The target is TherJR_2372, a UPF0291 protein from Bacillota, and the sequence used may be a single domain of it. Its site is mostly helical, with charged side chains lying among hydrophobic ones.

Target sequence: MIDRDLIDRINYLAWKKKQEGLTAEEAEEQKKLRDIYLRNIRQQVKASLDALKQAQQGQHKNKEHGHGCNCHHCKN

The starting binder is an antibody Fv that the modelling cannot place on the target with confidence: VH: EVQLQQSGAELVKPGASVKISCKASGYTFTFYYMNWVKQSRGKSLEWIGYITPDRGETNYNQRFKGKATLTVDKSSSTAYIQLNSLTSEDSAVYYCARKAFDGDGLTDYWGQGTSVTVSS VL: DIVMTQTTSSLSASLGDRVTISCRASQDIIELVNWYQQKPDGTVKLLLYYADFLASGVPSRFSGSGSGTDYSLTISNLEPEDIATYYCQQVFSSPRTFGGGTKLEIK

Computed backbone of the complex, before any changes:
Amino acid sequence: MIDRDLIDRINYLAWKKKQEGLTAEEAEEQKKLRDIYLRNIRQQVKASLDALKQAQQGQHKNKEHGHGCNCHHCKN
Amino acid sequence: EVQLQQSGAELVKPGASVKISCKASGYTFTFYYMNWVKQSRGKSLEWIGYITPDRGETNYNQRFKGKATLTVDKSSSTAYIQLNSLTSEDSAVYYCARKAFDGDGLTDYWGQGTSVTVSS
Amino acid sequence: DIVMTQTTSSLSASLGDRVTISCRASQDIIELVNWYQQKPDGTVKLLLYYADFLASGVPSRFSGSGSGTDYSLTISNLEPEDIATYYCQQVFSSPRTFGGGTKLEIK
């Protein structure tokens, strides 16, 4: 779960930018916070994809491919 | 001025329940999450969870599910934590805390803490 | 749960010194770490958020750094009011765990 304070600040800065623009300091803050947010999202997506790959590999490993199954797990 | 005023110290017997209040003033109570934190004597801070005062939605540390119940009373701008089935492990200081941005950056406000002593 | 480790539980330094307090996470927390000061009277205050952002009203002699699993708080030019215990807290995932704290005393 992404920290709510991070989301709230990102949303506030986006709103302020539209209303009156940002100071140089606020623009730098926005850039840093968006970078932290994006890296957090990428990590969560990577973790979900890795879990799916492990479940698919376990499922494939439990199936004996030598009995005429046309399931192509050539990737693993 | 933002203030979080907590109820007074509690001395209770094992097995009892206690309810600690945190009265907020100086800001719009429903706009900010209220966090609760435990600190046992000589030990670190431990995050209990938060409540959203506008909707009463809670997020708990799994270790405190069944032990702690977070509630709010919007009409009095007061947050509560109820601790059930008290044991000596529940003896601690309990804090309410709120974070907010004030234009210059993030800041926080903490209540003064409420000491709970569970004695046999 | 993510474990936050502050290996130094107690630290003694002289006025005017530069002090660094370390905090290690059991996994990458992507700079989602806050630092708190707890005065001897129990008063708690946010010092830094998201590794290196200075909280509102906090003196610039406080600074933070780090990435991945390793984070630090630096206090330059120690002053008497810096007598406190310092905690890191990860806010990457629930539960939002704290480090064990580092007690700073001034000689």

Residues are numbered sequentially along each chain. Each variant is built on the best design so far, called the reference, and compared with it. All structures and binding outcomes here are computed estimates, and none has been measured.

Might the heavy-chain F101W variant be expected to bind the target more poorly? No; it should bind far better, and it becomes the reference. The antibody now has a defined position, with this CDR-H3 tryptophan against target D5 and R9 and hydrogen-bonded to the D5 backbone. Its larger ring and its NH donor, which phenylalanine lacks, plausibly provide an anchor.

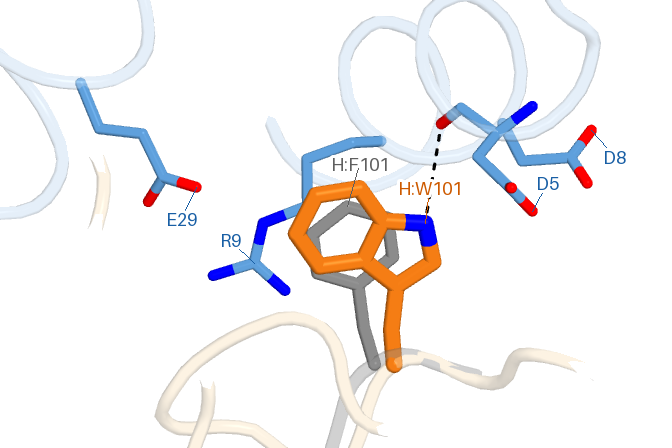
Heavy-chain F101W is shown near target D5, D8, R9 and E29, with the old side chain gray, the new one orange and target residues blue. Here and below, any dashes link polar atoms that lie close in one sampled model; some don't hold up in repeat predictions, and the text doesn't count them.

Is the variant with heavy-chain Y33R and D104S expected to keep, gain or lose binding? It is likely to gain, and both mutations are carried forward. In CDR-H1, tyrosine hydrogen-bonded to target R4. Arginine still lies against R4, despite their like charges, and adds salt bridges to target D5 and D8. Neither residue at heavy-chain 104, in CDR-H3, makes a lasting contact. The bridges are an attractive explanation, though removing an acid near an acidic patch could also help.

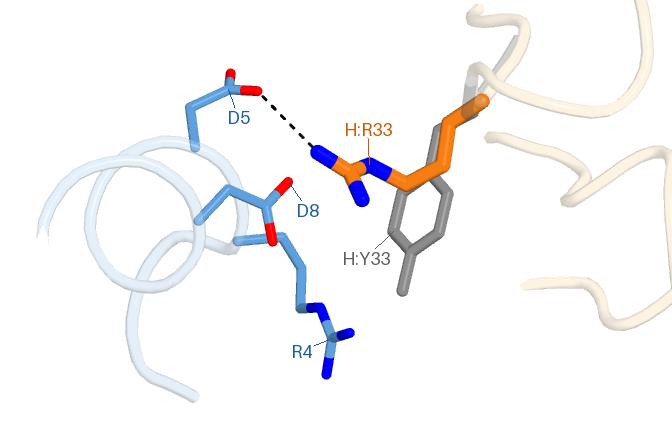
Heavy-chain Y33R is shown with target R4, D5 and D8.

Is the variant with heavy-chain R33L and L106Y plus light-chain F53L going to bind worse? Yes, far worse in the prediction. Leucine at heavy-chain 33 stays against target R4 but cannot form the salt bridges. In CDR-L2, the smaller light-chain L53 keeps target K32 and loses L33. A new hydrogen bond from heavy-chain Y106 to target D5 apparently cannot make up for these losses.

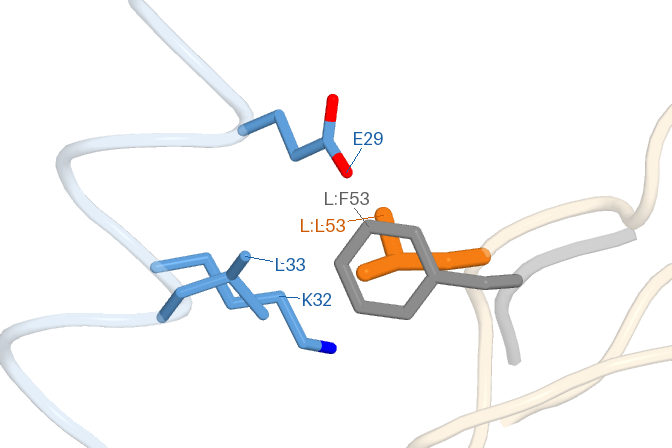
Light-chain F53L is shown with target E29, K32 and L33.

With heavy-chain W101F and light-chain E31D, is binding tightened or loosened? Loosened, by the look of the model. Phenylalanine still rests on target D5 and R9 but gives up the hydrogen bond to the D5 backbone. In CDR-L1, aspartate preserves the salt bridge to target R39 and also meets I36. Since the first variant favored tryptophan, the reversion is the likelier cause.

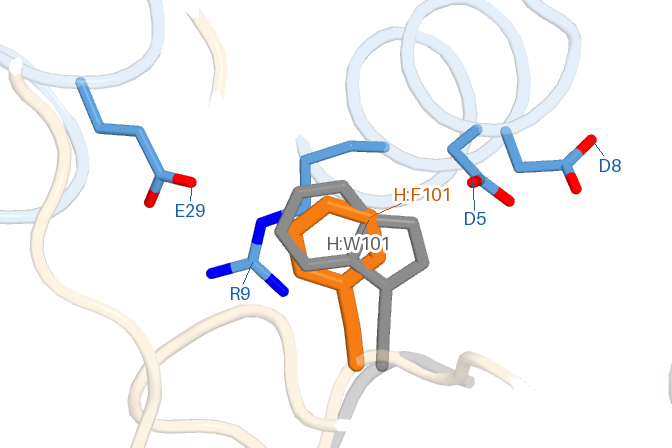
Heavy-chain W101F is shown with target D5, D8, R9 and E29.

Might heavy-chain K99N with A100E be expected to weaken binding? Yes, much poorer binding is expected. The antibody can no longer be placed reliably. In CDR-H3, K99 lay against target D5, while A100 had no stable contact. Losing a positive charge beside that acid may matter, but this pair cannot separate the two effects.

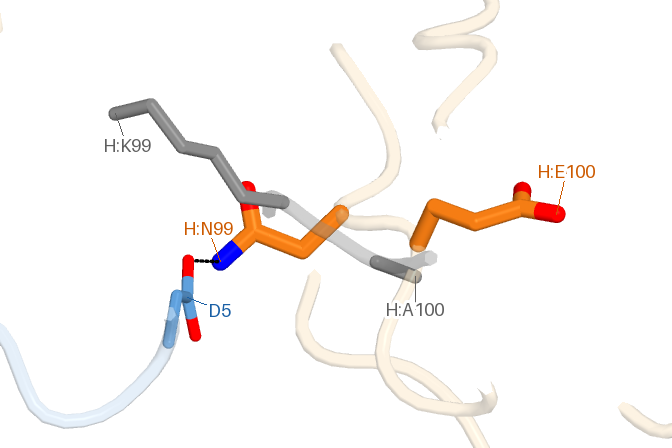
Heavy-chain K99N and A100E are shown with target D5.

Should heavy-chain Y50E with light-chain F53E keep, gain or lose binding? It is likely to lose a great deal. Heavy-chain 50, in CDR-H2, goes from grazing target R4 to making no lasting contact. Light-chain 53 trades its ring contacts with target K32 and L33 for a salt bridge to K32. The antibody shifts, and heavy-chain W101 lets go of target D5. The charge pair seems a poor exchange for hydrophobic contact.

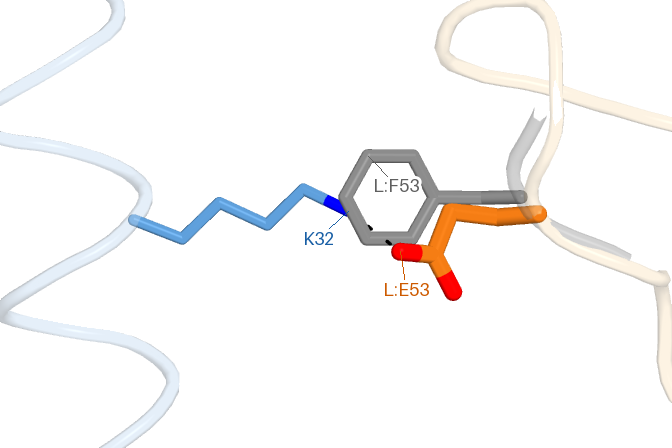
Light-chain F53E is shown with target K32, the old binder laid onto the new pose.

Is the heavy-chain R33K and L106V variant going to bind worse? Yes, it is predicted to be far worse. Lysine keeps the bridge to target D5 but loses D8 and R4, perhaps because its single amine cannot span what arginine's broad guanidinium does. In CDR-H3, position 106 goes from brushing target D5 to resting on R9. Heavy-chain W101 also loses its hydrogen bond to the D5 backbone.

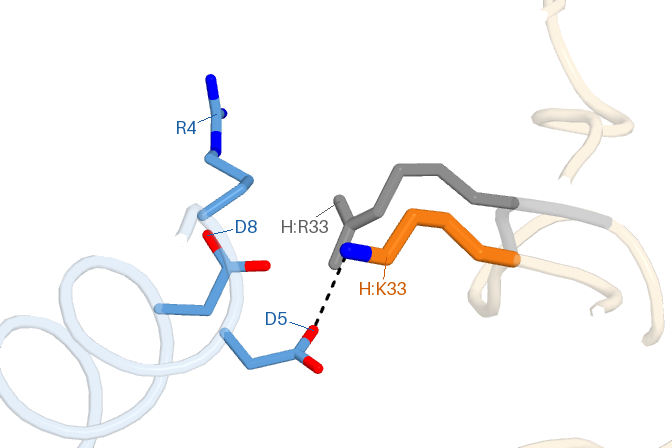
Heavy-chain R33K is shown with target R4, D5 and D8.

With light-chain Y49S and Y50K, is binding tightened or loosened? Greatly loosened, the calculation suggests. No dependable placement remains. The framework residue Y49 only skimmed target E29, but Y50 in CDR-L2 lay against target D3, L6 and L33 and hydrogen-bonded to D3 and the L6 backbone. Its richer contacts make Y50 the stronger suspect.

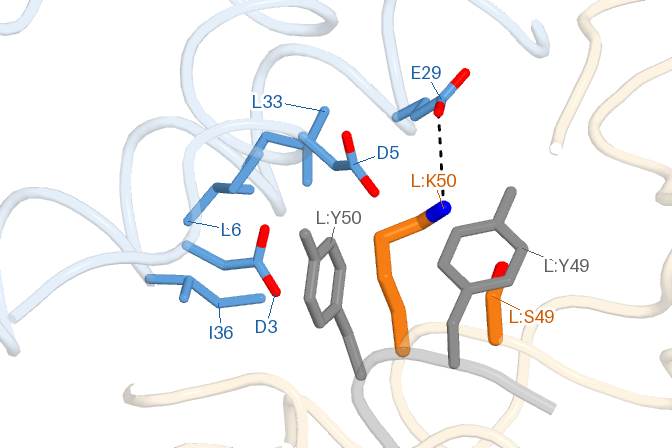
Light-chain Y50K and Y49S are shown with target D3, D5, L6, E29, L33 and I36.

Might the heavy-chain A100E, D102R and L106V variant be expected to bind more poorly? No; it should bind better, and all three mutations join the reference. Position 102, previously just touching target R9, now lies against Y12, and V106 rests on R9. E100 has no stable contact. Elsewhere in CDR-H3, W101 leaves target D5 for D8, and both W101 and G103 gain backbone hydrogen bonds to R9. The loop seems to find a better seat, although no single mutation can take the credit. A100E and L106V both appeared in losing variants, so their company evidently matters.

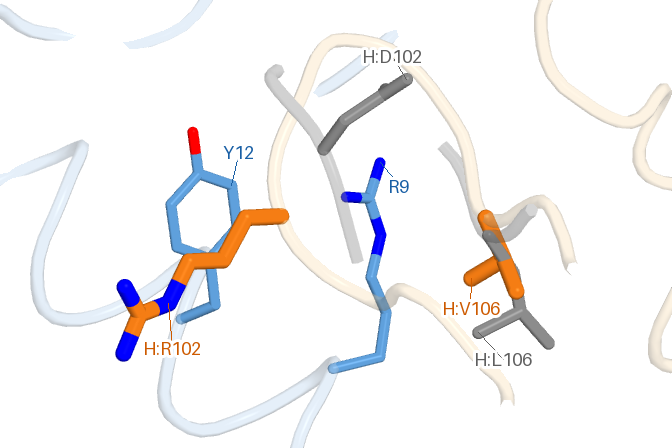
Heavy-chain D102R and L106V are shown with target R9 and Y12, the old binder laid onto the new pose.

Is light-chain Y49W expected to keep, gain or lose binding? It is likely to lose. In the current reference, this tyrosine hydrogen-bonds to target E29. Tryptophan spreads across target R9, E29 and L33 but forfeits that bond, and light-chain F92 loses target Q43. A well-placed hydroxyl appears to be worth more here than extra ring surface.

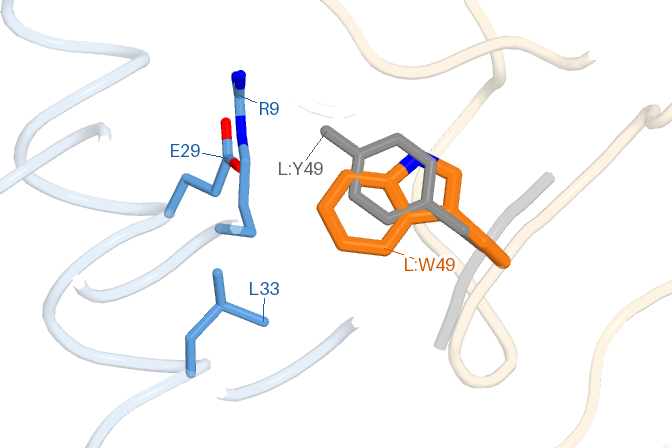
Light-chain Y49W is shown with target R9, E29 and L33.

Is the variant with heavy-chain G105F and light-chain R96I going to bind worse? Yes, far worse according to the model. In CDR-H3, glycine hardly reached target R9, whereas phenylalanine presses on D5 and L6. In CDR-L3, isoleucine abandons the salt bridge to target D3. The antibody moves, and although new bridges form, heavy-chain R33 loses target R4 and D8. Added bulk, lost charge or both could be responsible.

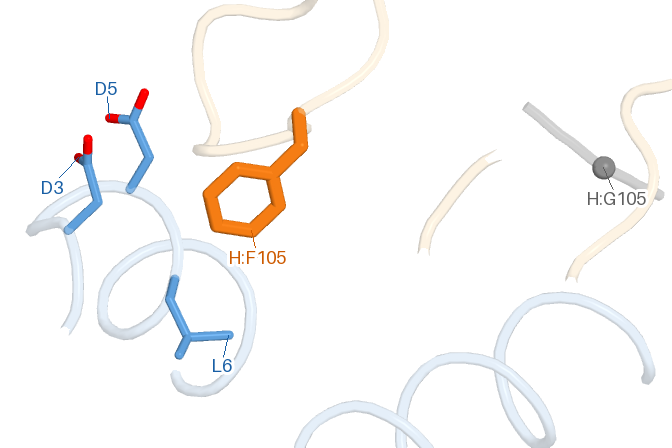
Heavy-chain G105F is shown with target D3, D5 and L6, the old binder laid onto the new pose.

With heavy-chain R102M and G103W plus light-chain V91M, is binding tightened or loosened? Much loosened, on the computed evidence. Heavy-chain 102 leaves target Y12, and 103 loses its backbone hydrogen bonds to R9 and Y12. In CDR-L3, methionine only grazes target D3, where valine sat snugly. The binder shifts, suggesting that the larger side chains do not fit the existing arrangement.

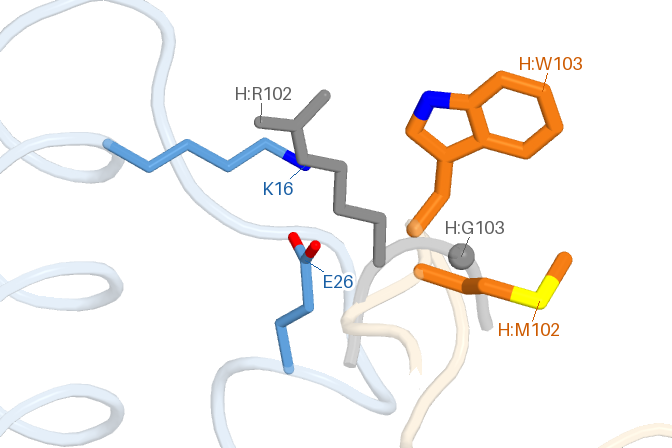
Heavy-chain G103W and R102M are shown with target K16 and E26, the old binder laid onto the new pose.

Might heavy-chain G105F with light-chain E31A and F92T be expected to bind more poorly? Yes, far poorer binding is expected. Heavy-chain F105 pushes against target D3, D5 and L6. Light-chain A31 loses the bridge to target R39, and T92 exchanges contact with Q43 for a backbone hydrogen bond to D3. Again the antibody moves and heavy-chain R33 loses target D8. That recurrence points to G105F without isolating it.

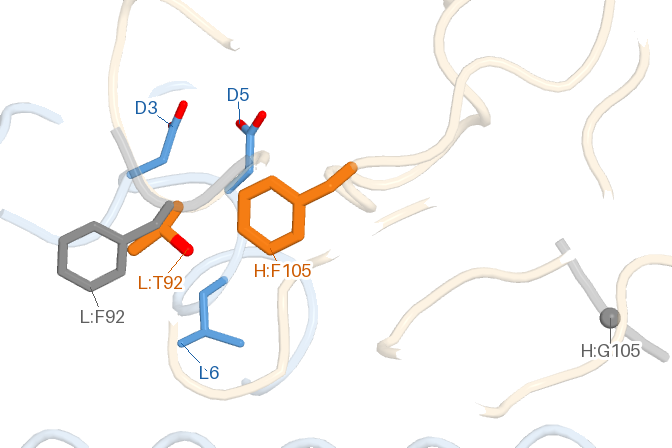
Light-chain F92T and heavy-chain G105F are shown with target D3, D5 and L6, the old binder laid onto the new pose.

Should heavy-chain S104N with light-chain D52N keep, gain or lose binding? It is likely to lose. In this reference, heavy-chain S104 makes a backbone hydrogen bond to target R9. Asparagine loses it and merely brushes target K16 and E26. Light-chain 52, in CDR-L2, loses its faint contact with target K32. A disturbed CDR-H3 backbone is one plausible cost.

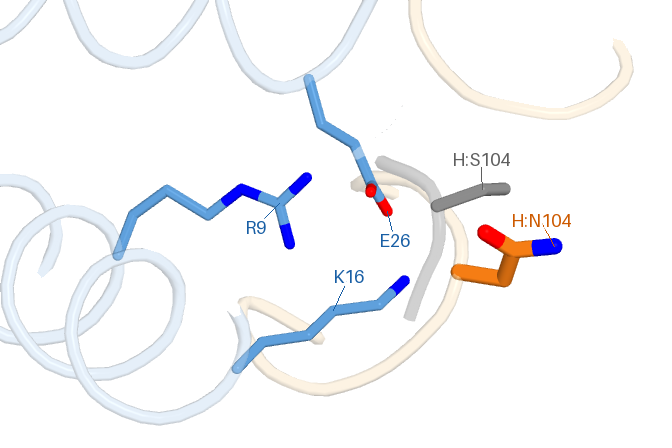
Heavy-chain S104N is shown with target R9, K16 and E26.

Is the heavy-chain R33Y and R102E variant going to bind worse? Yes, the prediction is far worse. Tyrosine regains its hydrogen bond to target R4 but surrenders the bridges to D5 and D8, while glutamate still lies against Y12. Every replacement of heavy-chain R33 has fared badly, though always alongside other mutations.

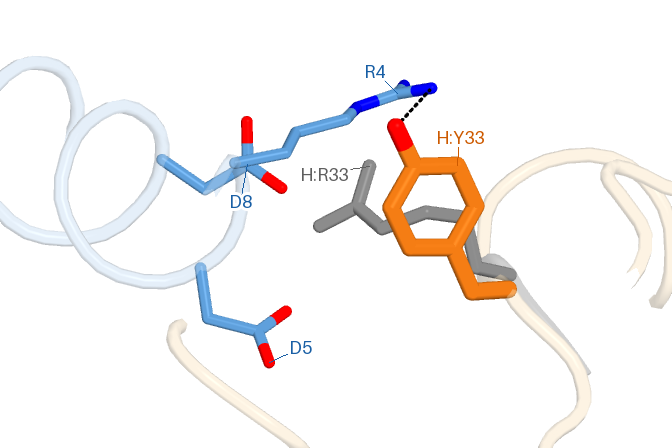
Heavy-chain R33Y is shown with target R4, D5 and D8.

With heavy-chain G103Q and light-chain V91H, is binding tightened or loosened? Loosened, as modelled. Glutamine retains the backbone hydrogen bonds to target R9 and Y12, and histidine adds a hydrogen bond to D3. However, heavy-chain W101 and S104 lose contacts with target R9, and light-chain F53 loses target L33. With gains elsewhere too, the contacts do not clearly explain the decline.

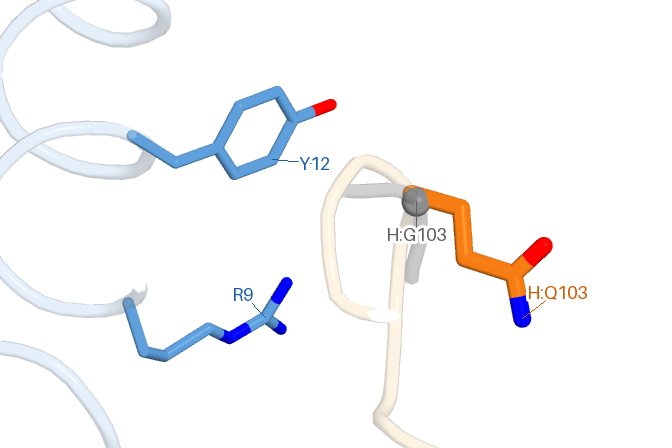
Heavy-chain G103Q is shown with target R9 and Y12.

Might light-chain Y50K alone be expected to bind more poorly? Yes, much poorer binding is expected. Lysine forms a salt bridge with target D3 and still touches L6 and L33, but the hydrogen bond to the L6 backbone disappears. Even with a new bridge from light-chain D52 to target K32, a flexible charged chain seems unable to replace a ring on these leucines.

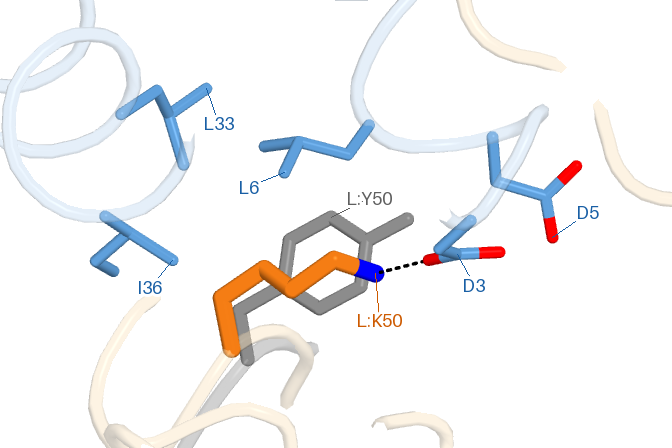
Light-chain Y50K is shown with target D3, D5, L6, L33 and I36.

The best design overall carries heavy-chain Y33R, A100E, F101W, D102R, D104S and L106V, with the light chain unchanged. It has a confidently modelled interface and is predicted to bind far better than the start.

Final sequence: VH: EVQLQQSGAELVKPGASVKISCKASGYTFTFYRMNWVKQSRGKSLEWIGYITPDRGETNYNQRFKGKATLTVDKSSSTAYIQLNSLTSEDSAVYYCARKEWRGSGVTDYWGQGTSVTVSS VL: DIVMTQTTSSLSASLGDRVTISCRASQDIIELVNWYQQKPDGTVKLLLYYADFLASGVPSRFSGSGSGTDYSLTISNLEPEDIATYYCQQVFSSPRTFGGGTKLEIK

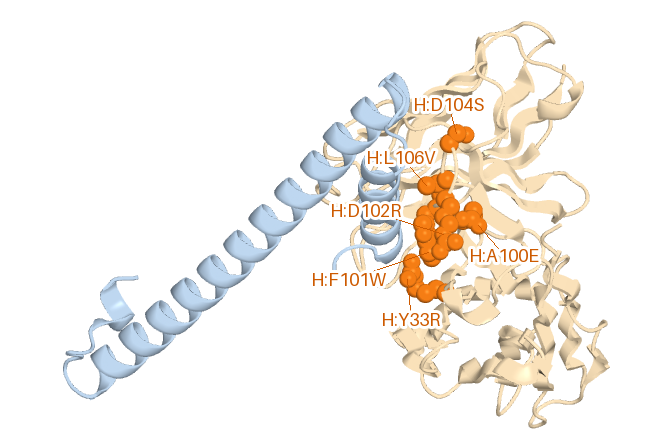
The whole final complex is shown with the target pale blue, the binder pale orange and the side chains that differ from the start as orange spheres.

On the heavy chain, the predictions favor arginine at 33 to span target D5 and D8, lysine at 99 beside D5, and tryptophan at 101 against D8 and R9. They also favor a CDR-H3 whose backbone can hydrogen-bond to target R9 and Y12, with small residues at 103 to 105, R102 against Y12 and V106 against R9.

On the light chain, they favor tyrosine at 49 for target E29, tyrosine at 50 for D3, L6 and L33, and phenylalanine at 53 over K32 and L33. Light-chain E31 and R96 pair with target R39 and D3, while I30, L32, V91 and F92 supply hydrophobic contact. Apart from heavy-chain 101 and light-chain 49 and 50, these preferences rest on grouped mutations or on contacts alone. The predictions advise against adding bulk at heavy-chain 103 to 105, giving up established salt bridges, or trading an aromatic ring on the target's leucines for a new charge pair.